Client: The target is a DUF6301 family protein from Nocardia: MRADVDGAARIARIAAEFTWTWTKADVPRFAMLADMGFIHDDAIGGVLLRPDLAFDSLCFVSDDARLLDRCGGAGESIVDFEVVVASSASGEDNSPPLPATLHREFSTRLTTELGARSTPVPGERAEADYWRREKVVISLLYRETAVYLEITNPRYQRFNEETARAGGGAPIPPT

The starting nanobody, numbered sequentially like the target, is: EVQLVESGGGVVQPGGSLRLSCVASRINYDPLFMAWYRQTPGNQRDWLATITYLGRTKYADSVKGRFTVSRDNAKNTVYLQMNSLRPEDTALYYCRDLLFDYWGQGTLVTVSS

Folding the sequences together gives this model.
């Protein structure tokens, strides 16, 4: 099992303090502040960053300028950063479920760093905790074998929540 | 060690369709960020499509509109549906886990009349 609770909190704090424009320029600017290296692999259809964590991990940066234009974000293109902050995968047989104590550690640590979790809104994911700000939504997504720190464009977050309410289920991914 | 296994390759005529599968060898492996590639002899692997855990997809211009990547998280399987196949789609097709940089062994697709 690999996890970095303190690294996740550091990245989350930097994200909460960052002056987001959600343009492509945010990617190198945020990566520099969060001490994330670019993974120079031209063949993935997106941007990969190596987050500064206690284990080899991954940050995937997603874009969707067409969606953001439809959501009132003309000129924006970046929708989120997805950071793996814990994983039970180790290259051995079977990746065991992450212990629930680890999920609580992450939640407690980010609550200390960011303050109280935001009040739940309709359409949000049940396996997640959210810290909503004017220019960024920071969340922890809890999965059986992984924990993600998500740093999300608020327009994209609202679109997903509204779509989930209308569709009665999981968020619809951007195209 | 996690092993990715591609399947579904074969011989098909131009205009035909194939569906490739990528299955992880372990029950509790969660393939979070997955991509499809292809390779012809003497060339580097060409990226075709990426799918994230939440199902967000991206495609290379050369296959956009013809290929569709999807996933079934309950089966730990990622699919590549290939439609309107052309002779230039003849290649060895691979899946890749972007998080751990695992690669499958490949499945051969031949588009020939």
């Amino acid at each position: 099992m690999r996890a970095d609770v303190d690294g996740a909190a550091r990245i989350a704090r930097i994200a909460a303090e960052f002056t987001w424009t959600w343009t492509k320029a945010d990617v190198p600017r945020f990566a520099m502040l969060a001490d994330m290296g670019f993974i120079h692999d031209d063949a993935i259809g997106g941007v990969l960053l190596r987050p500064d964590l206690a284990f080899d991990s991954l940050c995937f940066v997603s874009d969707d300028a067409r969606l953001l234009d439809r959501c009132g974000g003309a000129g924006e293109s970046i929708v989120d950063f997805e950071v793996v902050v814990a994983s039970s995968a180790s290259g051995e047989d079977n990746s065991p479920p992450l212990p629930a104590t680890l999920h609580r550690e992450f939640s407690t640590r980010l609550t200390t760093e960011l303050g109280a979790r935001s009040t739940p809104v309709p359409g949000e994911r049940a396996e997640a905790d959210y810290w909503r700000r004017e220019k960024v939504v920071i969340s922890l997504l809890y999965r059986e074998t992984a924990v993600y720190l998500e740093i999300t464009n608020p327009r994209y977050q609202r679109f997903n929540e509204e779509t989930a309410r209308a569709g009665g289920g999981a968020p619809i991914p951007p195209t | 060690e996690v092993q990715l296994v591609e399947s579904g390759g074969g011989v098909v005529q131009p205009g035909g369709s194939l569906r490739l599968s990528c299955v992880a060898s372990r029950i509790n492996y969660d393939p979070l960020f997955m991509a499809w590639y292809r390779q012809t002899p003497g060339n580097q692997r060409d990226w075709l499509a990426t799918i994230t855990y939440l199902g967000r997809t991206k495609y290379a211009d050369s296959v956009k509109g013809r290929f569709t990547v999807s996933r079934d998280n309950a089966k730990n399987t990622v699919y590549l549906q290939m439609n309107s196949l052309r002779p230039e789609d003849t290649a060895l097709y691979y899946c890749r886990d972007l998080l751990f940089d695992y690669w499958g062994q490949g499945t051969l697709v031949t588009v020939s009349s």

Consultant: All structures and binding outcomes here are computed, and none has been checked by experiment.

Client: Is complex formation favoured by swapping the binder's Arg26Glu + Phe33Trp + Tyr53Lys + Phe100Val?

Consultant: Strongly disfavoured, in the prediction. Originally, Phe33 rests on the target's Leu58, Phe60 and Val84, Tyr53 on its Arg143 and Phe100 on its Ala89, while Arg26 makes little contact. The variant finds no reliable pose, so no single swap can be blamed.

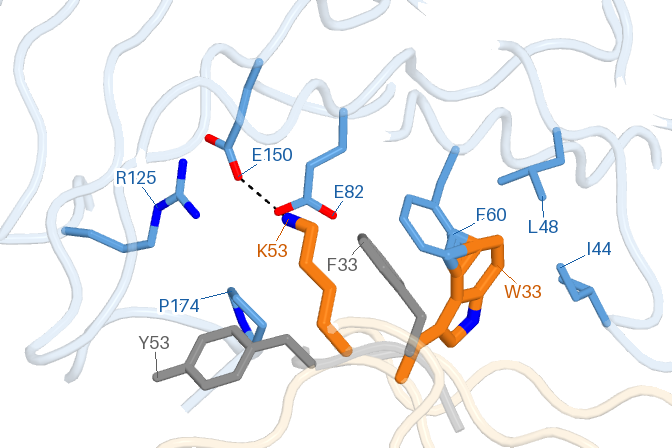
Phe33Trp and Tyr53Lys near target Phe60 and Glu82, with old side chains gray, new ones orange and target residues blue. Each close-up shows one of several predicted models, with close polar atoms joined by dashes; only those that persist from model to model count as bonds in the text.

Client: Is Tyr102Thr stronger or weaker than the starting design?

Consultant: About on par, as modelled. Tyr102 in CDR3 only grazes target Gly91 and threonine makes no lasting contact, so there seems little to lose.

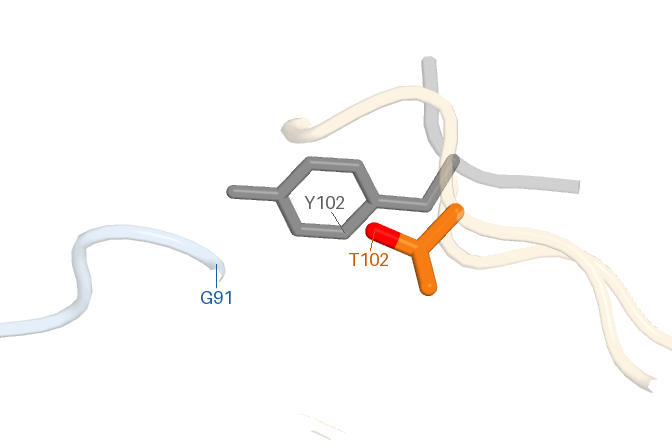
Tyr102Thr beside target Gly91.

Client: Does Arg56Lys + Thr57Ile + Lys58Ser + Leu99Tyr match, exceed or fall short of the start?

Consultant: Its predicted binding far exceeds it, making this the baseline. The pose shifts. In CDR2, Arg56 lay against target Pro174, whereas Lys56 forms salt bridges with target Asp80, Glu82 and Glu150. Ile57 gains a backbone hydrogen bond to target Ser62, Ser58 replaces a salt bridge to target Asp63 with a hydrogen bond, and Tyr99 keeps contact with target Leu58. A positive charge among three acids is a plausible driver, though the swaps share the credit.

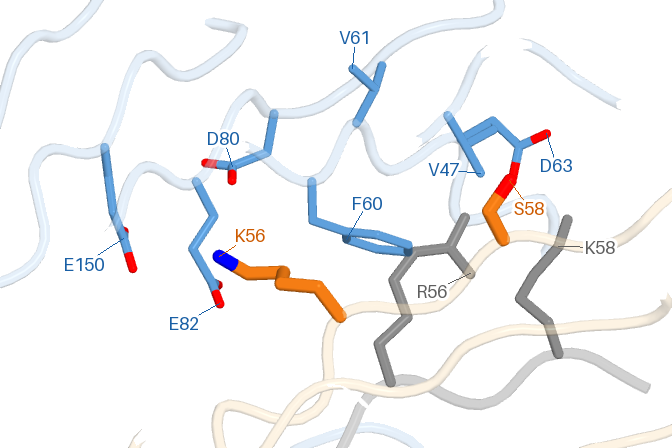
Arg56Lys and Lys58Ser with target Asp63, Asp80, Glu82 and Glu150.

Client: What's the verdict on Arg26Met + Ile57Asp?

Consultant: Unfavourable: weaker predicted binding. Met26 in CDR1 extends arginine's contact with target Asp93 to Glu92 and Asn94. But Asp57 loses isoleucine's backbone bond to target Ser62 and its packing on Pro174, which may outweigh that.

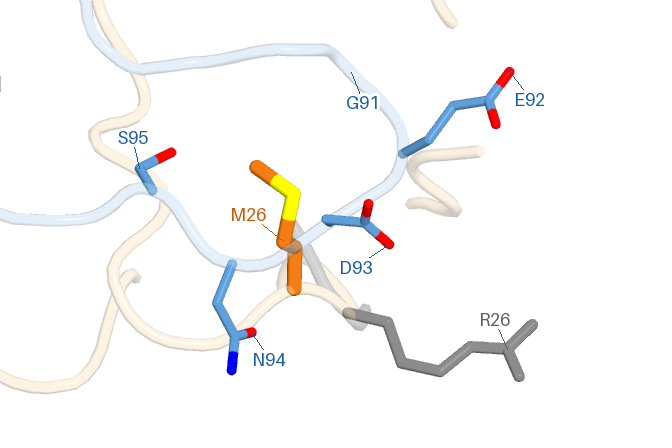
Arg26Met along target Glu92, Asp93 and Asn94.

Client: Does Asp30Glu + Tyr59Leu favour the complex?

Consultant: It is predicted to disfavour it. Asp30 in CDR1 has a salt bridge to target Arg143 and hydrogen bonds to Thr145 and Tyr148. Glu30 holds only Thr145, perhaps because the longer side chain fits less neatly. Tyr59 had just a faint contact to lose.

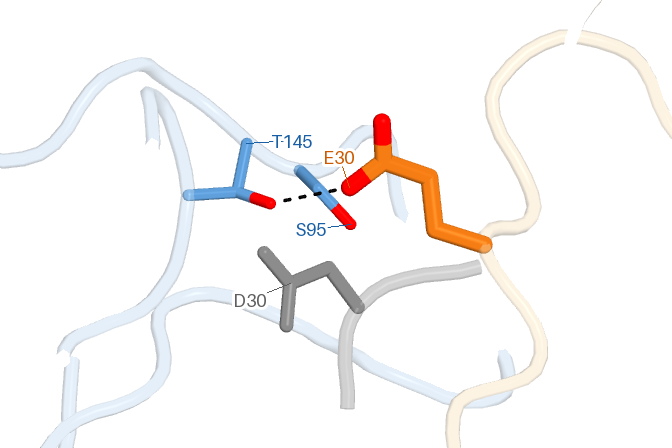
Asp30Glu near target Ser95 and Thr145, with the old binder laid onto the new pose.

Client: Is Phe33Glu + Thr52Tyr + Ser58Gly + Phe100Tyr stronger or weaker?

Consultant: Much weaker, by prediction, with no dependable pose. The baseline's Phe33 sits on target Leu48, Leu58, Phe60 and Val84, a greasy patch likely to suit glutamate poorly. The swaps also disturb Thr52's hydrogen bond to target Glu82, Ser58's to target Asp63, and Phe100's packing, so the cause stays open.

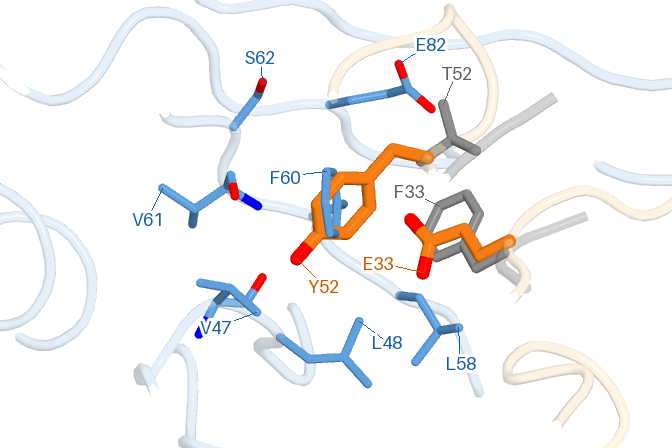
Phe33Glu and Thr52Tyr near target Leu58, Phe60 and Glu82, with the variant laid onto the earlier pose.

Client: Does Phe100Ile retain the baseline's binding?

Consultant: It falls short in the model. Phe100 in CDR3 covers the target's Ala89, Ser90 and Gly91, while isoleucine reaches only the first two. A broad, flat ring probably lies better against this loop of small residues.

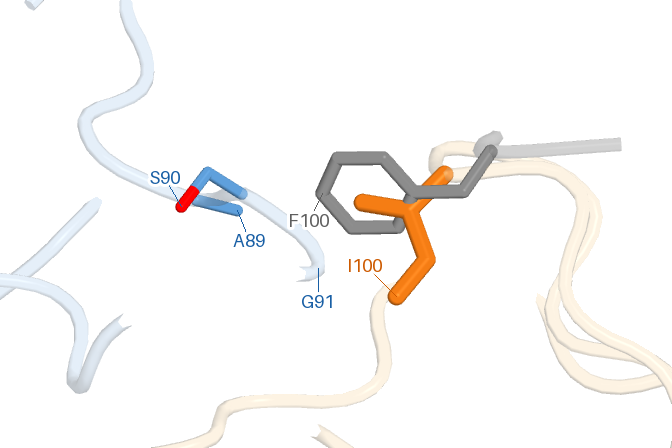
Phe100Ile against target Ala89, Ser90 and Gly91.

Client: What's the verdict on Lys56Arg + Phe100Ser?

Consultant: Very unfavourable: much weaker predicted binding. Arg56 keeps the salt bridge to target Asp80 but loses those to Glu82 and Glu150, so charge alone seems insufficient. Ser100 also lets go of the target loop, and either loss could matter.

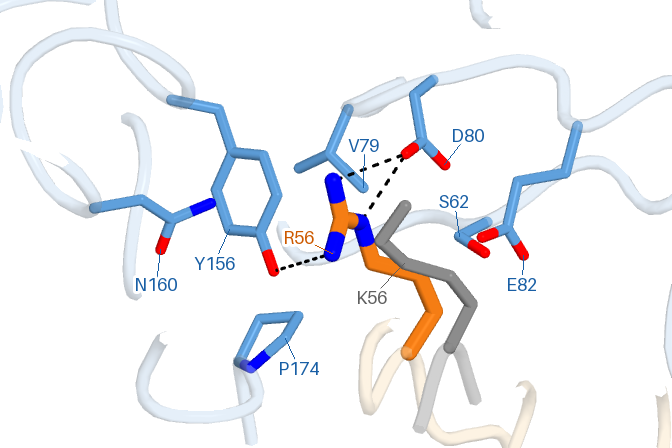
Lys56Arg near target Asp80, Glu82 and Tyr156.

Client: Is the complex favoured by Thr52Phe + Leu54Glu?

Consultant: Heavily disfavoured, according to the model. Phe52 still touches target Phe60 and Glu82 but cannot make threonine's hydrogen bond. Leu54 packed against target Glu82, Leu141 and Tyr148; Glu54 instead pairs with target Arg125 and Arg143, close to the like-charged Glu127. The new salt bridges apparently cannot repay the losses.

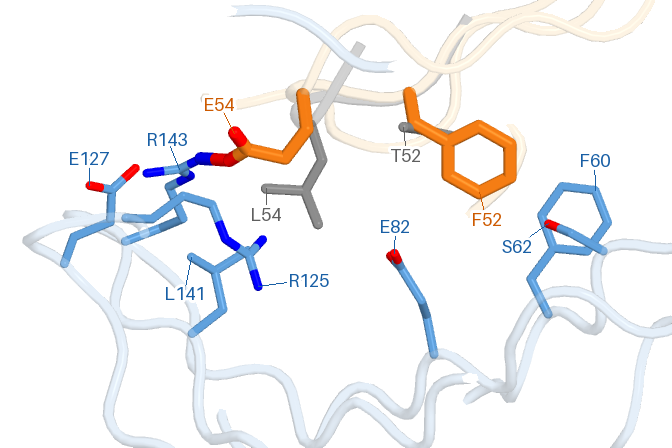
Leu54Glu and Thr52Phe near target Phe60, Glu82, Arg125 and Arg143, with the old binder laid onto the new pose.

Client: Is Thr52Arg alone stronger or weaker?

Consultant: It is predicted to be far weaker, and no convincing pose emerges. Arginine might seem a natural partner for target Glu82, but threonine already bonds to it while tucked against target Phe60. The spot probably lacks room for a long side chain.

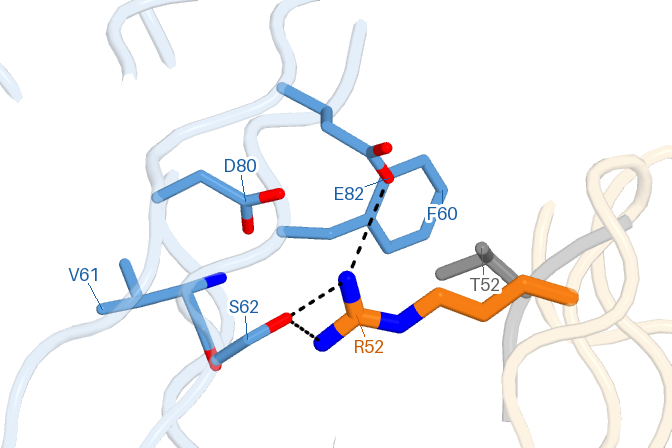
Thr52Arg near target Phe60 and Glu82.

Client: Does Pro31Glu match, exceed or fall short of the baseline?

Consultant: It exceeds it in predicted binding and becomes the baseline. Pro31 in CDR1 packed on target Val84, Ser87 and Tyr148, whereas Glu31 merely brushes Tyr148, so its own contacts don't explain the gain. The pose shifts, and the binder's Glu1 and Val2 form backbone bonds with target Gly91 while its Asp30 loses bonds. Removing proline may let the loop settle differently.

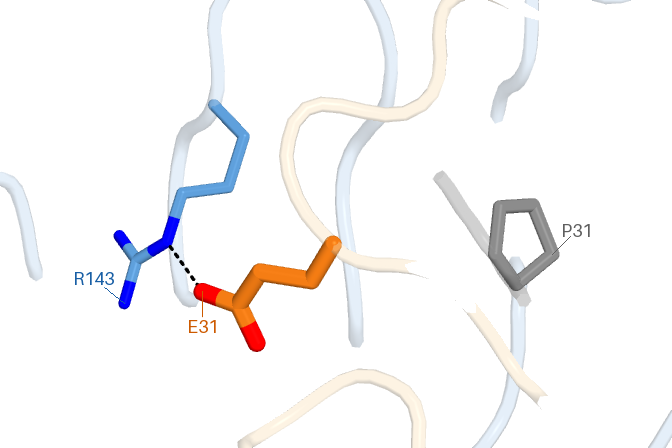
Pro31Glu near target Arg143, with the old binder laid onto the new pose.

Client: What's the verdict on Asn28Lys + Tyr99Thr?

Consultant: Favourable: stronger predicted binding, so both swaps join the baseline. Asn28 hardly met the target, but Lys28 packs on target Asn94 and makes a backbone hydrogen bond to Ser95. Thr99 gives up tyrosine's hydrogen bonds to target Arg2 and Asp56 and most of its contact with Leu58. The binder's Glu31 now packs on target Arg143 and Tyr148. Better seating of CDR1 may explain the gain, though neither swap is isolated.

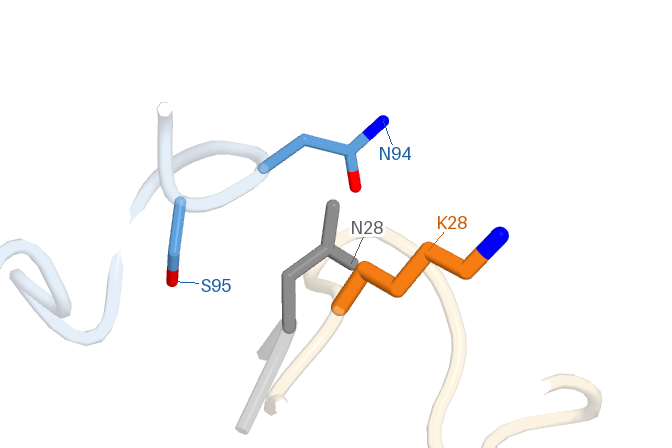
Asn28Lys beside target Asn94 and Ser95.

Client: Does Lys28Tyr + Phe33Lys + Leu54Arg + Thr99Ser favour complex formation?

Consultant: The prediction strongly disfavours it and offers no trustworthy pose. Charges replace Phe33, which rested on target Leu48 and Phe60, and Leu54, which nestled against target Leu141 and Tyr148. Burying those charges is probably costly, although Lys28's contacts are at stake too.

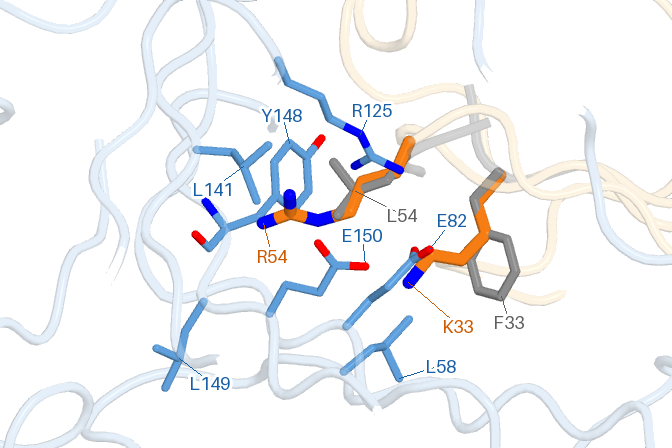
Leu54Arg and Phe33Lys near target Leu58, Leu141 and Tyr148, with the variant laid onto the earlier pose.

Client: Is Asp30Thr stronger or weaker?

Consultant: Neither; the model puts it about level, and Asp30 stays. In this pose aspartate bonds to the backbone of target Glu144 but also sits near its negative charge. Threonine sheds both the bond and the repulsion, which may cancel out.

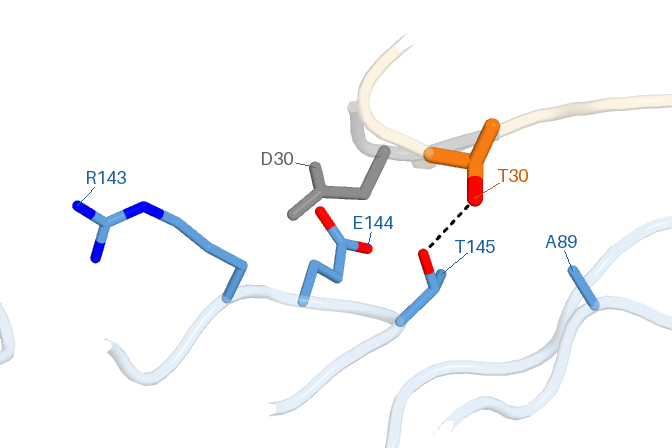
Asp30Thr near target Glu144 and Thr145.

Client: Does Glu31Leu + Thr99Leu retain the baseline's binding?

Consultant: It falls far short, as computed. Glu31 has a salt bridge to target Arg143 and packs on Tyr148, while Leu31 makes no stable contact. Leu99 improves the packing on target Leu58, which apparently cannot compensate.

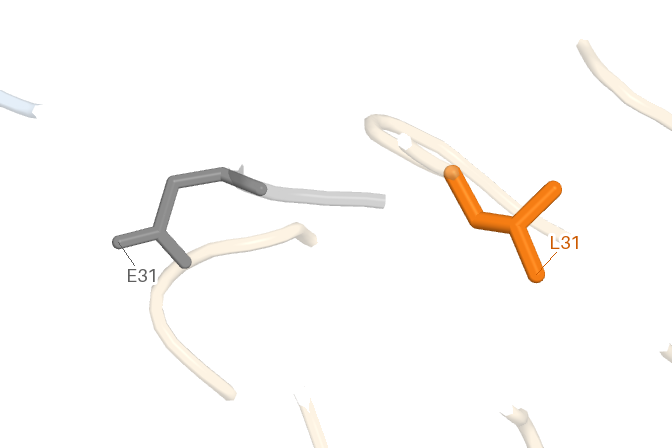
Glu31Leu, with the old binder laid onto the new pose and no target residue close enough to draw.

Client: What's the verdict on Phe33Trp + Thr52Asp + Ser58Asp + Tyr102Arg?

Consultant: Very unfavourable: far weaker binding is expected. In a shifted pose, Trp33 touches more of the target than phenylalanine did, Asp58 bonds to target Ser62, and Arg102 pairs with target Glu92. But Asp52 puts a negative charge beside target Glu82, where threonine made a hydrogen bond. That repulsion may outweigh the added contacts.

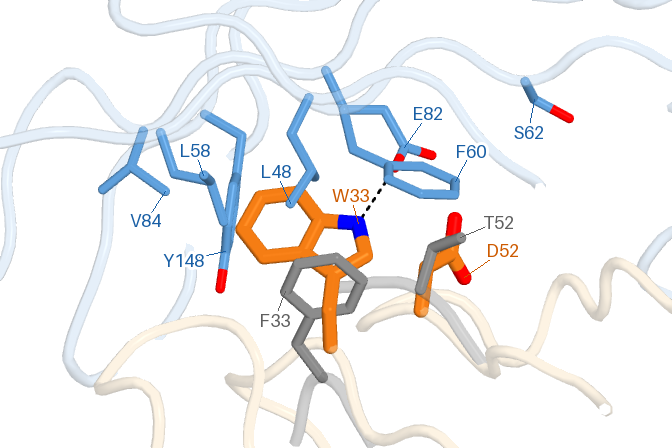
Phe33Trp and Thr52Asp near target Phe60, Glu82 and Val84.

Client: Is the complex favoured by Tyr102Arg on its own?

Consultant: Predicted formation is essentially unaffected, so Tyr102 stays. Both residues hydrogen-bond to the backbone of target Gly91. This suggests the previous round's drop comes from its other swaps.

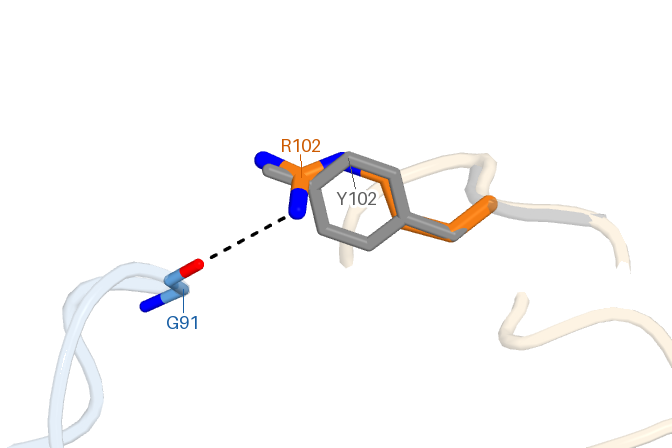
Tyr102Arg beside target Gly91.

Client: Is Tyr29Met + Phe33Val + Tyr53Lys + Ser58Lys stronger or weaker?

Consultant: Far weaker in the prediction, with no settled pose. Ser58 contributed little contact, but three rings go at once: Tyr29 from target Ala89, Phe33 from target Leu48 and Phe60, and Tyr53 from target Val84 and Tyr148. Lost packing is a likely cause.

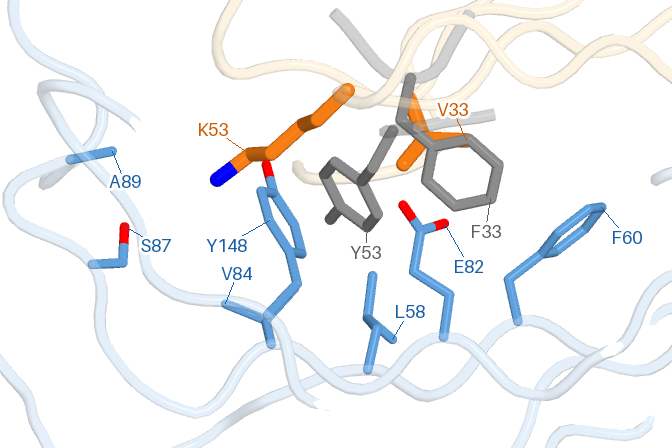
Tyr53Lys and Phe33Val near target Phe60, Val84 and Tyr148.

Client: Which design comes out best overall?

Consultant: The one carrying Asn28Lys + Pro31Glu + Arg56Lys + Thr57Ile + Lys58Ser + Leu99Thr. It has a confidently modelled interface and far better predicted binding than the start: EVQLVESGGGVVQPGGSLRLSCVASRIKYDELFMAWYRQTPGNQRDWLATITYLGKISYADSVKGRFTVSRDNAKNTVYLQMNSLRPEDTALYYCRDLTFDYWGQGTLVTVSS

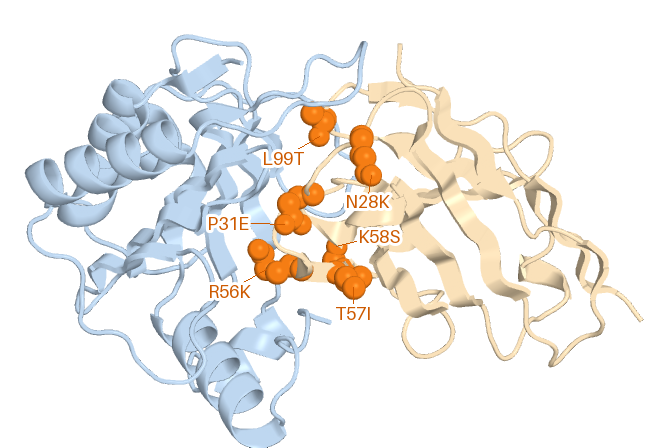
The final complex, with the target pale blue, the binder pale orange and side chains that differ from the start as orange spheres.

Client: So what does this target want from a binder?

Consultant: The predictions favour a CDR2 fitted to the target's strands: Lys56 among the acidic Asp80, Glu82 and Glu150, a small, uncharged Thr52 bonding to Glu82, and hydrophobic Tyr53 and Leu54 against Tyr148. In CDR1 they favour Phe33 on the target's Leu48 and Phe60, Glu31 facing its Arg143, and Lys28 along its Asn94 and Ser95. In CDR3 they favour the ring of Phe100 over the target's Ala89 to Gly91. The binder's Tyr37, Trp47 and Arg96, never varied, hold the target loop from Asp41 to Gly45.

Binder position 102 tolerates change, and position 30 accepts threonine. The predictions argue against bulk or charge at 52 and a smaller side chain at 100. They also discourage replacing Phe33, putting a charge at 54 or returning to arginine at 56, though that evidence comes only from combined swaps.